A phenylalanine on a helix, with glutamates close by, is the landmark of this site on a response regulator receiver protein from Herpetosiphon. Nearby loops add arginines, histidines, leucines and another phenylalanine. The binder is an antibody Fv.

Target sequence: MRAASMAKSIMIIARTAAIPFIAEELTEHGYFPYCCDSIQLALDTVYQLNPDLILIIDHFIEGFRDPLEIYFYTRQHLNQAVPVIFVSFRHIPETLAQLDLDCFTLLEMEIAMNTIYQLLAD

Starting design: VH: EVQLVQSGAEVKKPGSSVKVSCKASGGTSRRYLVSWVRQAPGQGLEWMGVIAALGSPPNYAQKFQGRVTITADESTSTAYMELSSLRSEDTAVYYCARSPSWRVAMFVLYYWGQGTLVTVSS VL: NFMLTQPHSVSESPGKTVTISCTRSSGSIGDFLVQWYQQRPGSAPTTVIYDDSKRPSGVPDRFSGSIDSSSNSASLTISGLKTEDEADYYCQSLGDDADDWVFGGGTKLTVL

This is the structural model for those sequences.
Amino acid sequence: MRAASMAKSIMIIARTAAIPFIAEELTEHGYFPYCCDSIQLALDTVYQLNPDLILIIDHFIEGFRDPLEIYFYTRQHLNQAVPVIFVSFRHIPETLAQLDLDCFTLLEMEIAMNTIYQLLAD
Amino acid sequence: EVQLVQSGAEVKKPGSSVKVSCKASGGTSRRYLVSWVRQAPGQGLEWMGVIAALGSPPNYAQKFQGRVTITADESTSTAYMELSSLRSEDTAVYYCARSPSWRVAMFVLYYWGQGTLVTVSS
Amino acid sequence: NFMLTQPHSVSESPGKTVTISCTRSSGSIGDFLVQWYQQRPGSAPTTVIYDDSKRPSGVPDRFSGSIDSSSNSASLTISGLKTEDEADYYCQSLGDDADDWVFGGGTKLTVL
């Protein structure tokens, strides 16, 4: 295992059985994935973890509230705006497109992963 | 040319358990989801649960929570479904189905096994 | 939870076109990807449409899928019907929780 202080960390917030694949790929690219299975766990942890990026993979239920909690928390409480990438099982409402975060659907998973690599490169 | 080959038919007594295997071969990806779906005689399809082929915590349909255990062994490319406390209404054909890969149609039941008939009778 | 409602049966003549509906009871159908499966008698299901409208390799282009947000439904349309299309057809979509697969009740297609 690499020393955590030498690798950029990514908080993954997801409840999908696909998490092991995402974590394995991020590790292969030299990142340290930290997995949370709920927004509440992420909120409890994000300040101390101080991740370099947050990846949210969640289903979108009417009223896009829980993923927005972590987005706004990082803007209000961390020293810098941590990049947030949101991947939805669903089509993304236009109101989310107005926020300073990158939104993708499951059909765009390849683009989402490449965006992570671009945001954390160099 | 992904192929899924399931274990053979079983006859079980009420109150016992059954464990069905599903061996994957072919394809270029080792990163896919495997779902279990059952079909009682003359009835429709019913999803039971899903697991990553690499082995990870599964997700179960609420109806089967507490009675179903889904596992995967990456070294043999085999997934397993065990259903306990069998009742006569558990008589069904049990199918495994998998996605093509985690990046492409990850949640699609794209490839199907041949099915395993489990008969529960006294 | 939600239900996907399909007609119990449909029938149509060879060479004609049939449409099988799949109506979602709650939530918007357009917010979830829809799959369609074909099951011939005595056989395992096979996928004929995924991600609303995509066809797997080997599925003829006379099979098509569509979404109608106004009726909150998905449709499988089969044109140029052949006797070999006689089968049960199931729609499937994801539920509110991640990794929650829900099937429609199935539609028996008879080609007369």

Every binding verdict here comes from assessing a predicted structure, so structures and outcomes alike are computed, not measured. Binder residues carry VH or VL and are numbered sequentially along each chain, while residues without a prefix belong to the target. Each design is made from, and compared with, the baseline, meaning the best design so far.

The first design combines VH L54Y and VL D52L. VH Leu54, in CDR-H2, rests against Phe21, while VL Asp52 has no lasting contact with the target. Is the pair a predicted upgrade over the start?

Result: No, it is a predicted downgrade, and the start remains the baseline. VH Tyr54 lies against Pro20, Phe21 and Glu24, hydrogen bonding to Glu24 and to the backbone of the other two. VL Leu52 stays out of contact, and VL Asp31 gains a hydrogen bond to His91. These added contacts do not explain the decline.

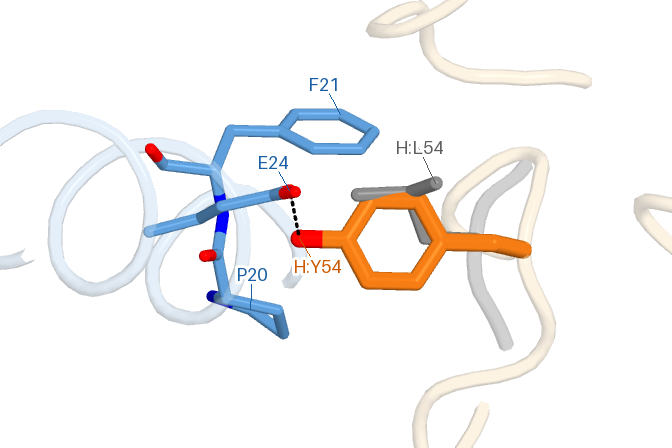
VH L54Y beside Pro20, Phe21 and Glu24, with the old side chain in gray, the new one in orange and target residues in blue. In every panel, a dashed line is a polar contact in that particular model; only those that persist from model to model count as bonds in the text.

In CDR-L1, VL Gly30 makes no regular contact and VL Asp31 leans on Arg90. What are VL G30A and VL D31T likely to do to binding?

Result: Likely nothing, as the prediction is about level, so the baseline stands. VL Ala30 remains unengaged and VL Thr31 still leans on Arg90, suggesting that this contact does not require a negative charge.

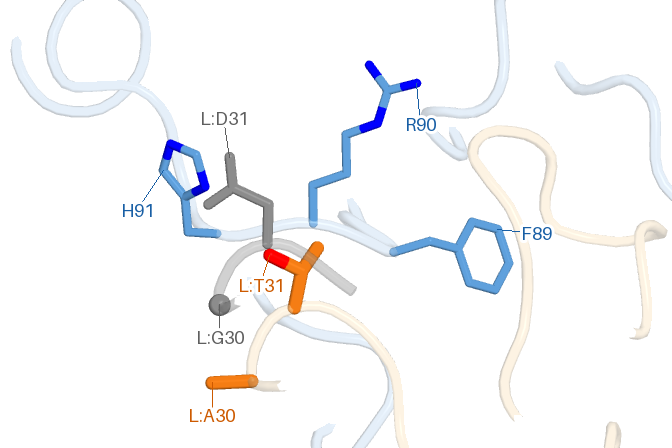
VL D31T and VL G30A, shown with Phe89, Arg90 and His91.

Now take VH Y32R, VH L33Y and VL G95L. VH Tyr32 grazes Phe21, VH Leu33 sits against Ala17 and Phe21, and VL Gly95 in CDR-L3 has no consistent contact. Would you expect these substitutions to give the target a stronger partner?

Result: No, a far weaker one is predicted, and none is kept. The antibody cannot be placed on the target with confidence, so there are no new contacts to interpret. Crowding by larger side chains is one possible cause.

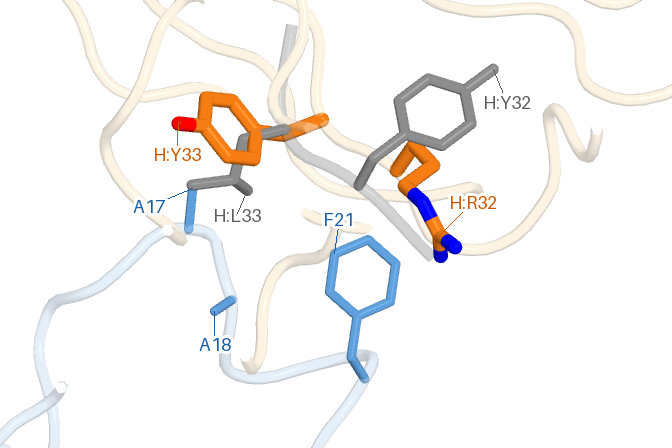
VH L33Y and VH Y32R laid onto the baseline's pose, with Ala17, Ala18 and Phe21.

VL D96E and VL A98W both alter CDR-L3. VL Asp96 forms a salt bridge with Arg90 and hydrogen bonds through its backbone to His59, while VL Ala98 touches Phe89. Is predicted binding increased, decreased or unchanged?

Result: Decreased in the model, so the pair is dropped. VL Trp98 spreads across Thr16, Ile57, His59, Phe89 and Leu106, but VL Glu96 trades the polar contacts for a touch on Ile61. VL Asp99 also loses its hold on Thr16 and Ala17. The extra packing probably fails to repay the lost polar interactions.

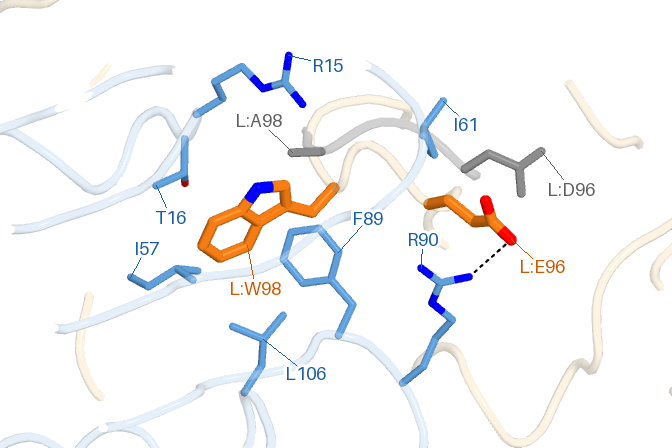
VL A98W and VL D96E, with the old binder laid onto the new pose, among Thr16, Ile57, Ile61, Phe89, Arg90 and Leu106.

Consider VL F32L with VL A98V. The ring of VL Phe32, in CDR-L1, lies against Arg90, and VL Ala98 meets Phe89. Does this design model as an upgrade?

Result: Yes, it is a predicted upgrade, and both substitutions enter the baseline. The backbone of VL Leu32 hydrogen bonds to His91, while VL Val98 only brushes Arg15 and His59. Elsewhere, VL Leu94 reaches Phe89 and VH Phe107 reaches Thr16, although VL Arg24 comes near the similarly charged Arg90. The loops may be settling more comfortably, but neither substitution can be credited alone.

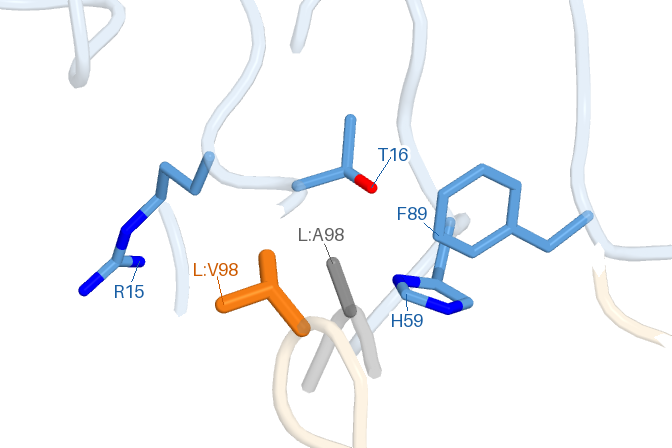
VL A98V, shown with Arg15, Thr16, His59 and Phe89.

The next design carries VH S56I, VL G30L and VL G95R. In the baseline, VH Ser56 rests on Pro20, VL Gly30 skims His91, and the backbone of VL Gly95 hydrogen bonds to Arg90. What is the likely effect on binding?

Result: Predicted binding diminishes sharply, and the baseline holds. VH Ile56 and VL Leu30 keep the old contacts, and VH Met106 gains one with Met109. However, VL Arg95 loses the bond to Arg90 and merely grazes His59, and the VL Asp96 salt bridge breaks. A bulky, positive side chain plausibly disturbs the loop that holds Arg90.

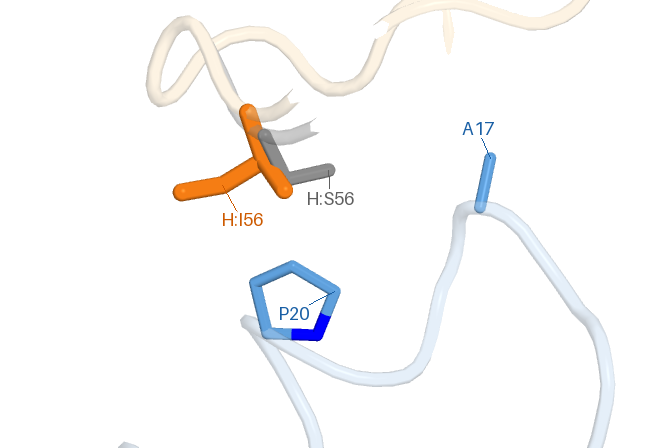
VH S56I, shown with Ala17 and Pro20.

Further along CDR-L3, VL Asp97 lightly touches His59 and Ile61. VL Asp99 nestles against Thr16, hydrogen bonding to it and to the backbone of Ala17. Can you tell whether VL D97T with VL D99S makes a stronger predicted partner?

Result: It makes a weaker one in the model, and both aspartates stay. VL Thr97 just reaches His59, and VL Ser99 has no stable contact. Serine is probably too short to replace aspartate as a hydrogen bond acceptor here.

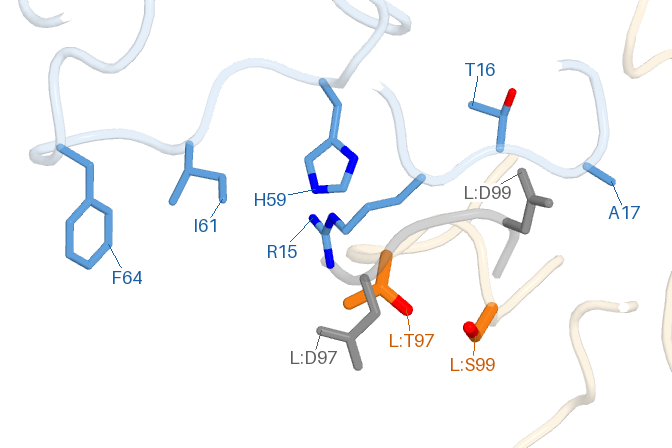
VL D99S and VL D97T, shown with Thr16, Ala17, His59 and Ile61.

Suppose VH A52R is paired with VL G95R. The methyl group of VH Ala52 meets Phe21, and VL Gly95 has its backbone bond to Arg90. Would you classify expected binding as increased, decreased or unchanged?

Result: Decreased, by prediction, and neither is adopted. VH Arg52 lies along Pro20 and Phe21 and bonds to the Ala17 backbone, while VL Asp97 picks up Thr16 and Ala17. Yet VL Arg95 makes only glancing contacts, and VH Leu33, VH Ser56 and VH Trp102 part from Ala18, Pro20 and Glu25, respectively. Accommodating the arginines seems to displace existing packing.

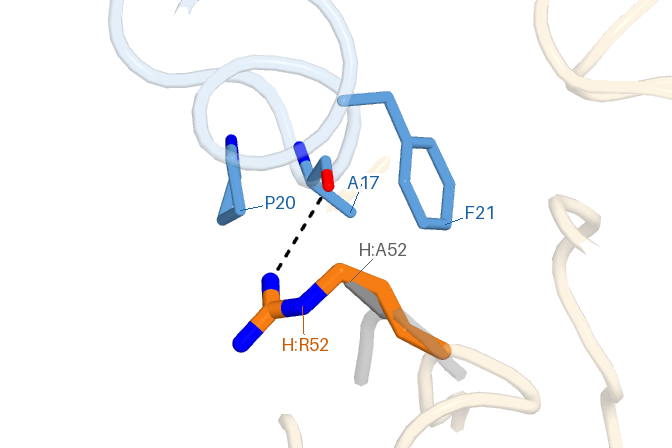
VH A52R, shown with Ala17, Pro20 and Phe21.

VL Leu33 presses against Arg90 and His91, and VL Gly95 bonds to that same arginine. Is VL L33E with VL G95A an upgrade for predicted binding?

Result: No, it is a steep predicted downgrade, leaving the baseline as it is. VL Glu33 only skirts Phe89, Arg90 and Leu106, forming no salt bridge. VL Ala95 falls out of contact, and VH Arg103 leaves Met113. An opposite charge near Arg90 may be a poor exchange for nonpolar packing, and even alanine may restrict a backbone shape that glycine allows.

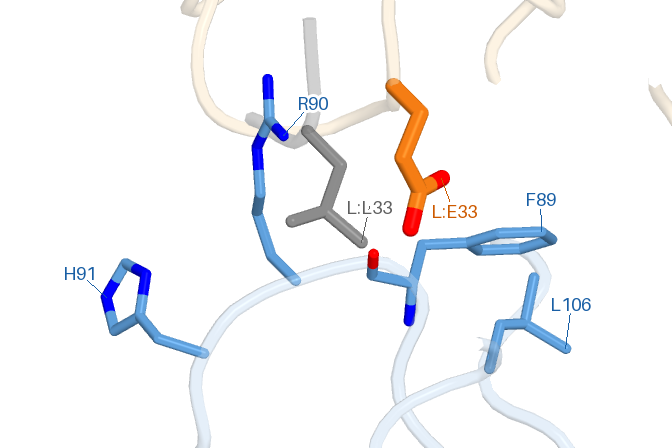
VL L33E, shown with Phe89, Arg90, His91 and Leu106.

VH R30N and VL D99L each remove a charge. VH Arg30 forms a salt bridge with Glu24, and VL Asp99 hydrogen bonds to Thr16 and the Ala17 backbone. What is this pair likely to do to binding?

Result: Likely diminish it, according to the model, so the pair is set aside. VH Asn30 disengages, and VL Leu99 touches Thr16 with a side chain that cannot hydrogen bond. The VL Asp96 salt bridge goes too, as does some VH packing on Thr16 and Ala18. Lost polar contacts at either site could be responsible.

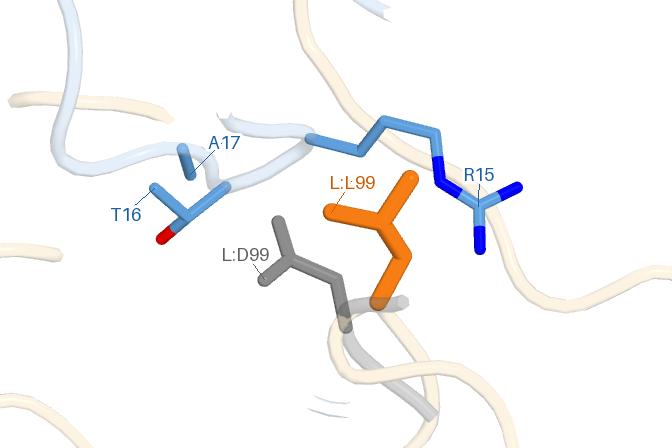
VL D99L, shown with Arg15, Thr16 and Ala17.

Another design replaces aromatic rings through VH Y32S and VH F107N. VH Tyr32 scarcely reaches Phe21, while VH Phe107 in CDR-H3 contacts Thr16, Phe89 and Leu106. Does the target get a stronger predicted partner?

Result: Yes, a stronger partner is predicted, and it becomes the baseline. VH Ser32 still grazes Phe21, and VH Asn107 keeps only Leu106. VH Met106 gains Leu106 and VL Leu33 gains Phe89, while VL Asp51 leaves Leu107. Less bulk may let neighbours settle closer, though the two substitutions are not tested separately.

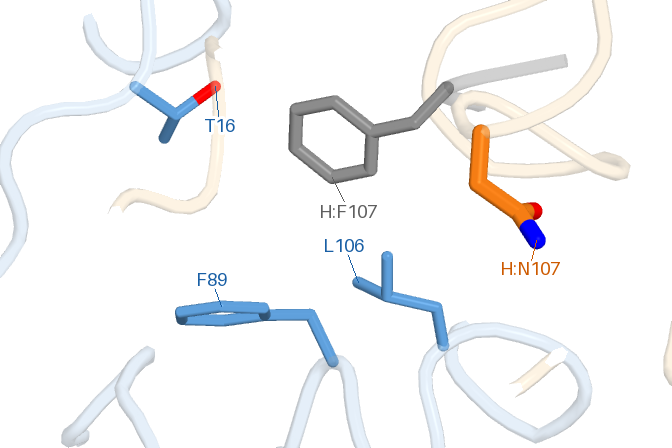
VH F107N, shown with Thr16, Phe89 and Leu106.

VL Leu32 now rests on Arg90 and bonds through its backbone to His91, which also hydrogen bonds with VL Asp52 in CDR-L2. With VL L32I and VL D52S, is computed binding increased, decreased or unchanged?

Result: Greatly decreased in the prediction, so neither is carried forward. VL Ile32 only brushes Arg90 and His91, VL Ser52 loses contact, and VL Leu33 slips off Phe89 and Arg90. New contacts from VL Asp51 to Leu107 and VL Asp96 to His59 apparently cannot compensate. Isoleucine's branching near the backbone, serine's shorter reach, or both may loosen the fit around His91.

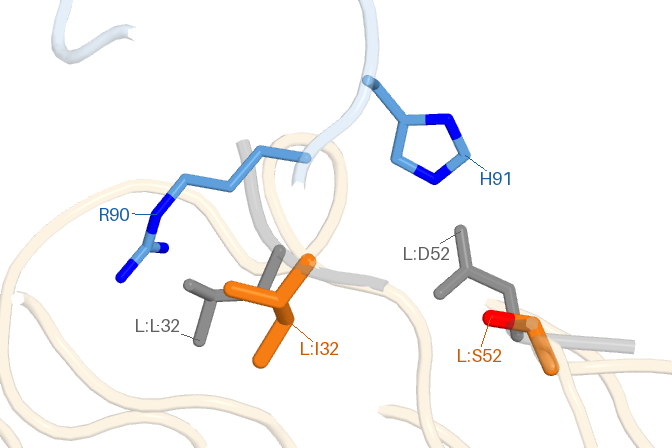
VL L32I and VL D52S, shown with Arg90 and His91.

Now weigh VH S32Y, VH L54I and VH P58A. VH Ser32 skims Phe21, VH Leu54 lies against Pro20 and Phe21, and VH Pro58 has no persistent contact. Is this a predicted upgrade over the baseline?

Result: Yes, it models as an upgrade, and all three are kept. The restored VH Tyr32 skims Phe21, VH Ile54 retains only Phe21, and VH Ala58 stays clear. VL Asp51 regains Leu107, but VH Arg31 loses its salt bridge to Glu28, VH Arg103 leaves Met113 and VL Leu33 leaves Phe89. The contacts offer no clear reason for the gain.

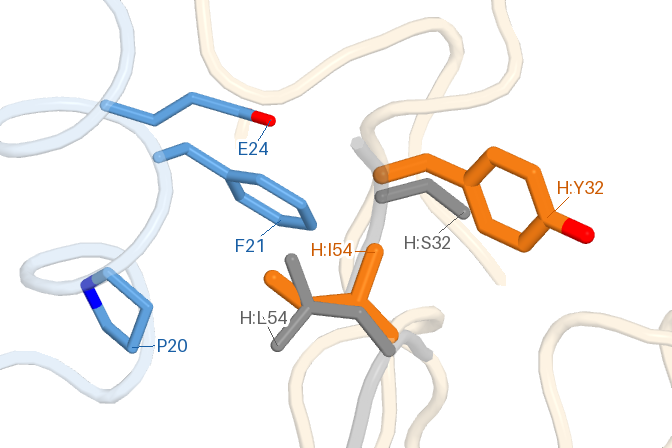
VH L54I and VH S32Y, shown with Pro20, Phe21 and Glu24.

VH Ala52 sits against Phe21, VH Val104 just reaches Glu110, and VL Leu94 rests on Phe89. What are VH A52R, VH V104Y and VL L94R likely to do to binding?

Result: Likely diminish it severely, the model suggests, and the baseline stays. No reliable arrangement of the complex emerges, so the new contacts are unknown. Long, charged side chains may fit poorly against the target's phenylalanines, but the tyrosine could also contribute.

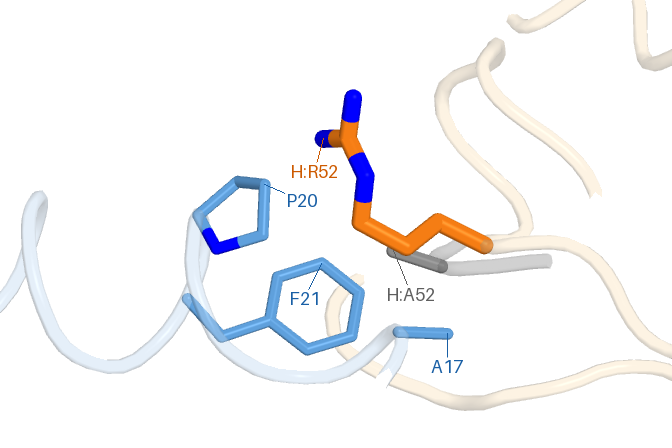
VH A52R, shown with Ala17, Pro20 and Phe21.

The best design overall differs from the start by VH L54I, VH P58A, VH F107N, VL F32L and VL A98V. Its predicted binding is far better than the start's, and its interface is modelled with confidence.

Final design: VH: EVQLVQSGAEVKKPGSSVKVSCKASGGTSRRYLVSWVRQAPGQGLEWMGVIAAIGSPANYAQKFQGRVTITADESTSTAYMELSSLRSEDTAVYYCARSPSWRVAMNVLYYWGQGTLVTVSS VL: NFMLTQPHSVSESPGKTVTISCTRSSGSIGDLLVQWYQQRPGSAPTTVIYDDSKRPSGVPDRFSGSIDSSSNSASLTISGLKTEDEADYYCQSLGDDVDDWVFGGGTKLTVL

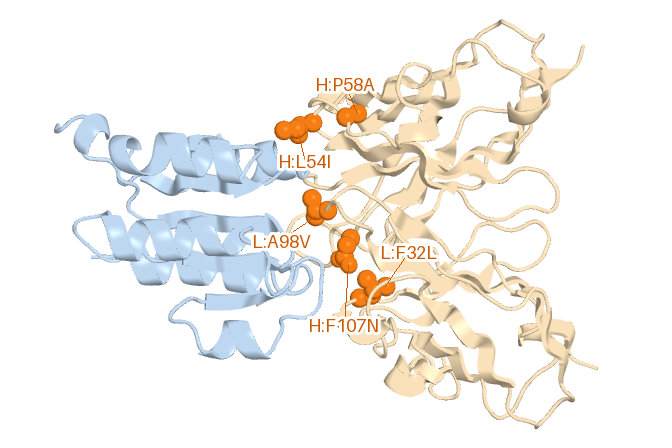
The whole final complex, with the target in pale blue, the binder in pale orange and side chains that differ from the start as orange spheres.

Around Phe21, the predictions favor compact nonpolar side chains at VH Ala52 and VH Ile54, with VH Leu33 covering Ala17 and Ala18. The broad ring of VH Trp102 spans from Phe21 and Ile22 to Met109 and Met113, and VH Met106 adds flexible packing nearby. The helix's acidic residues are met by positive charge, with VH Arg31 pairing with Glu24 and VH Arg103 with Glu25.

Along Phe89, Arg90 and His91, the predictions favor aliphatic packing from VL Leu32, VL Leu33, VL Leu94 and VL Val98, with polar contacts from VL Asp52, VL Asp96 and the backbone of VL Gly95. Acidic VL Asp97 and VL Asp99 suit the loop from Arg15 to Ala17, and the modest VH Asn107 suffices beside Leu106.

They disfavor designs that replace VL Gly95 or VL Asp99, give up the hydrogen bonds to His91, or put arginine or tyrosine in place of the aliphatic side chains around Phe21. Because these substitutions always come with others, each warning is an inference. On the whole, the predictions reward preserving the polar contacts with the target's loops over adding bulk to touch more of its surface.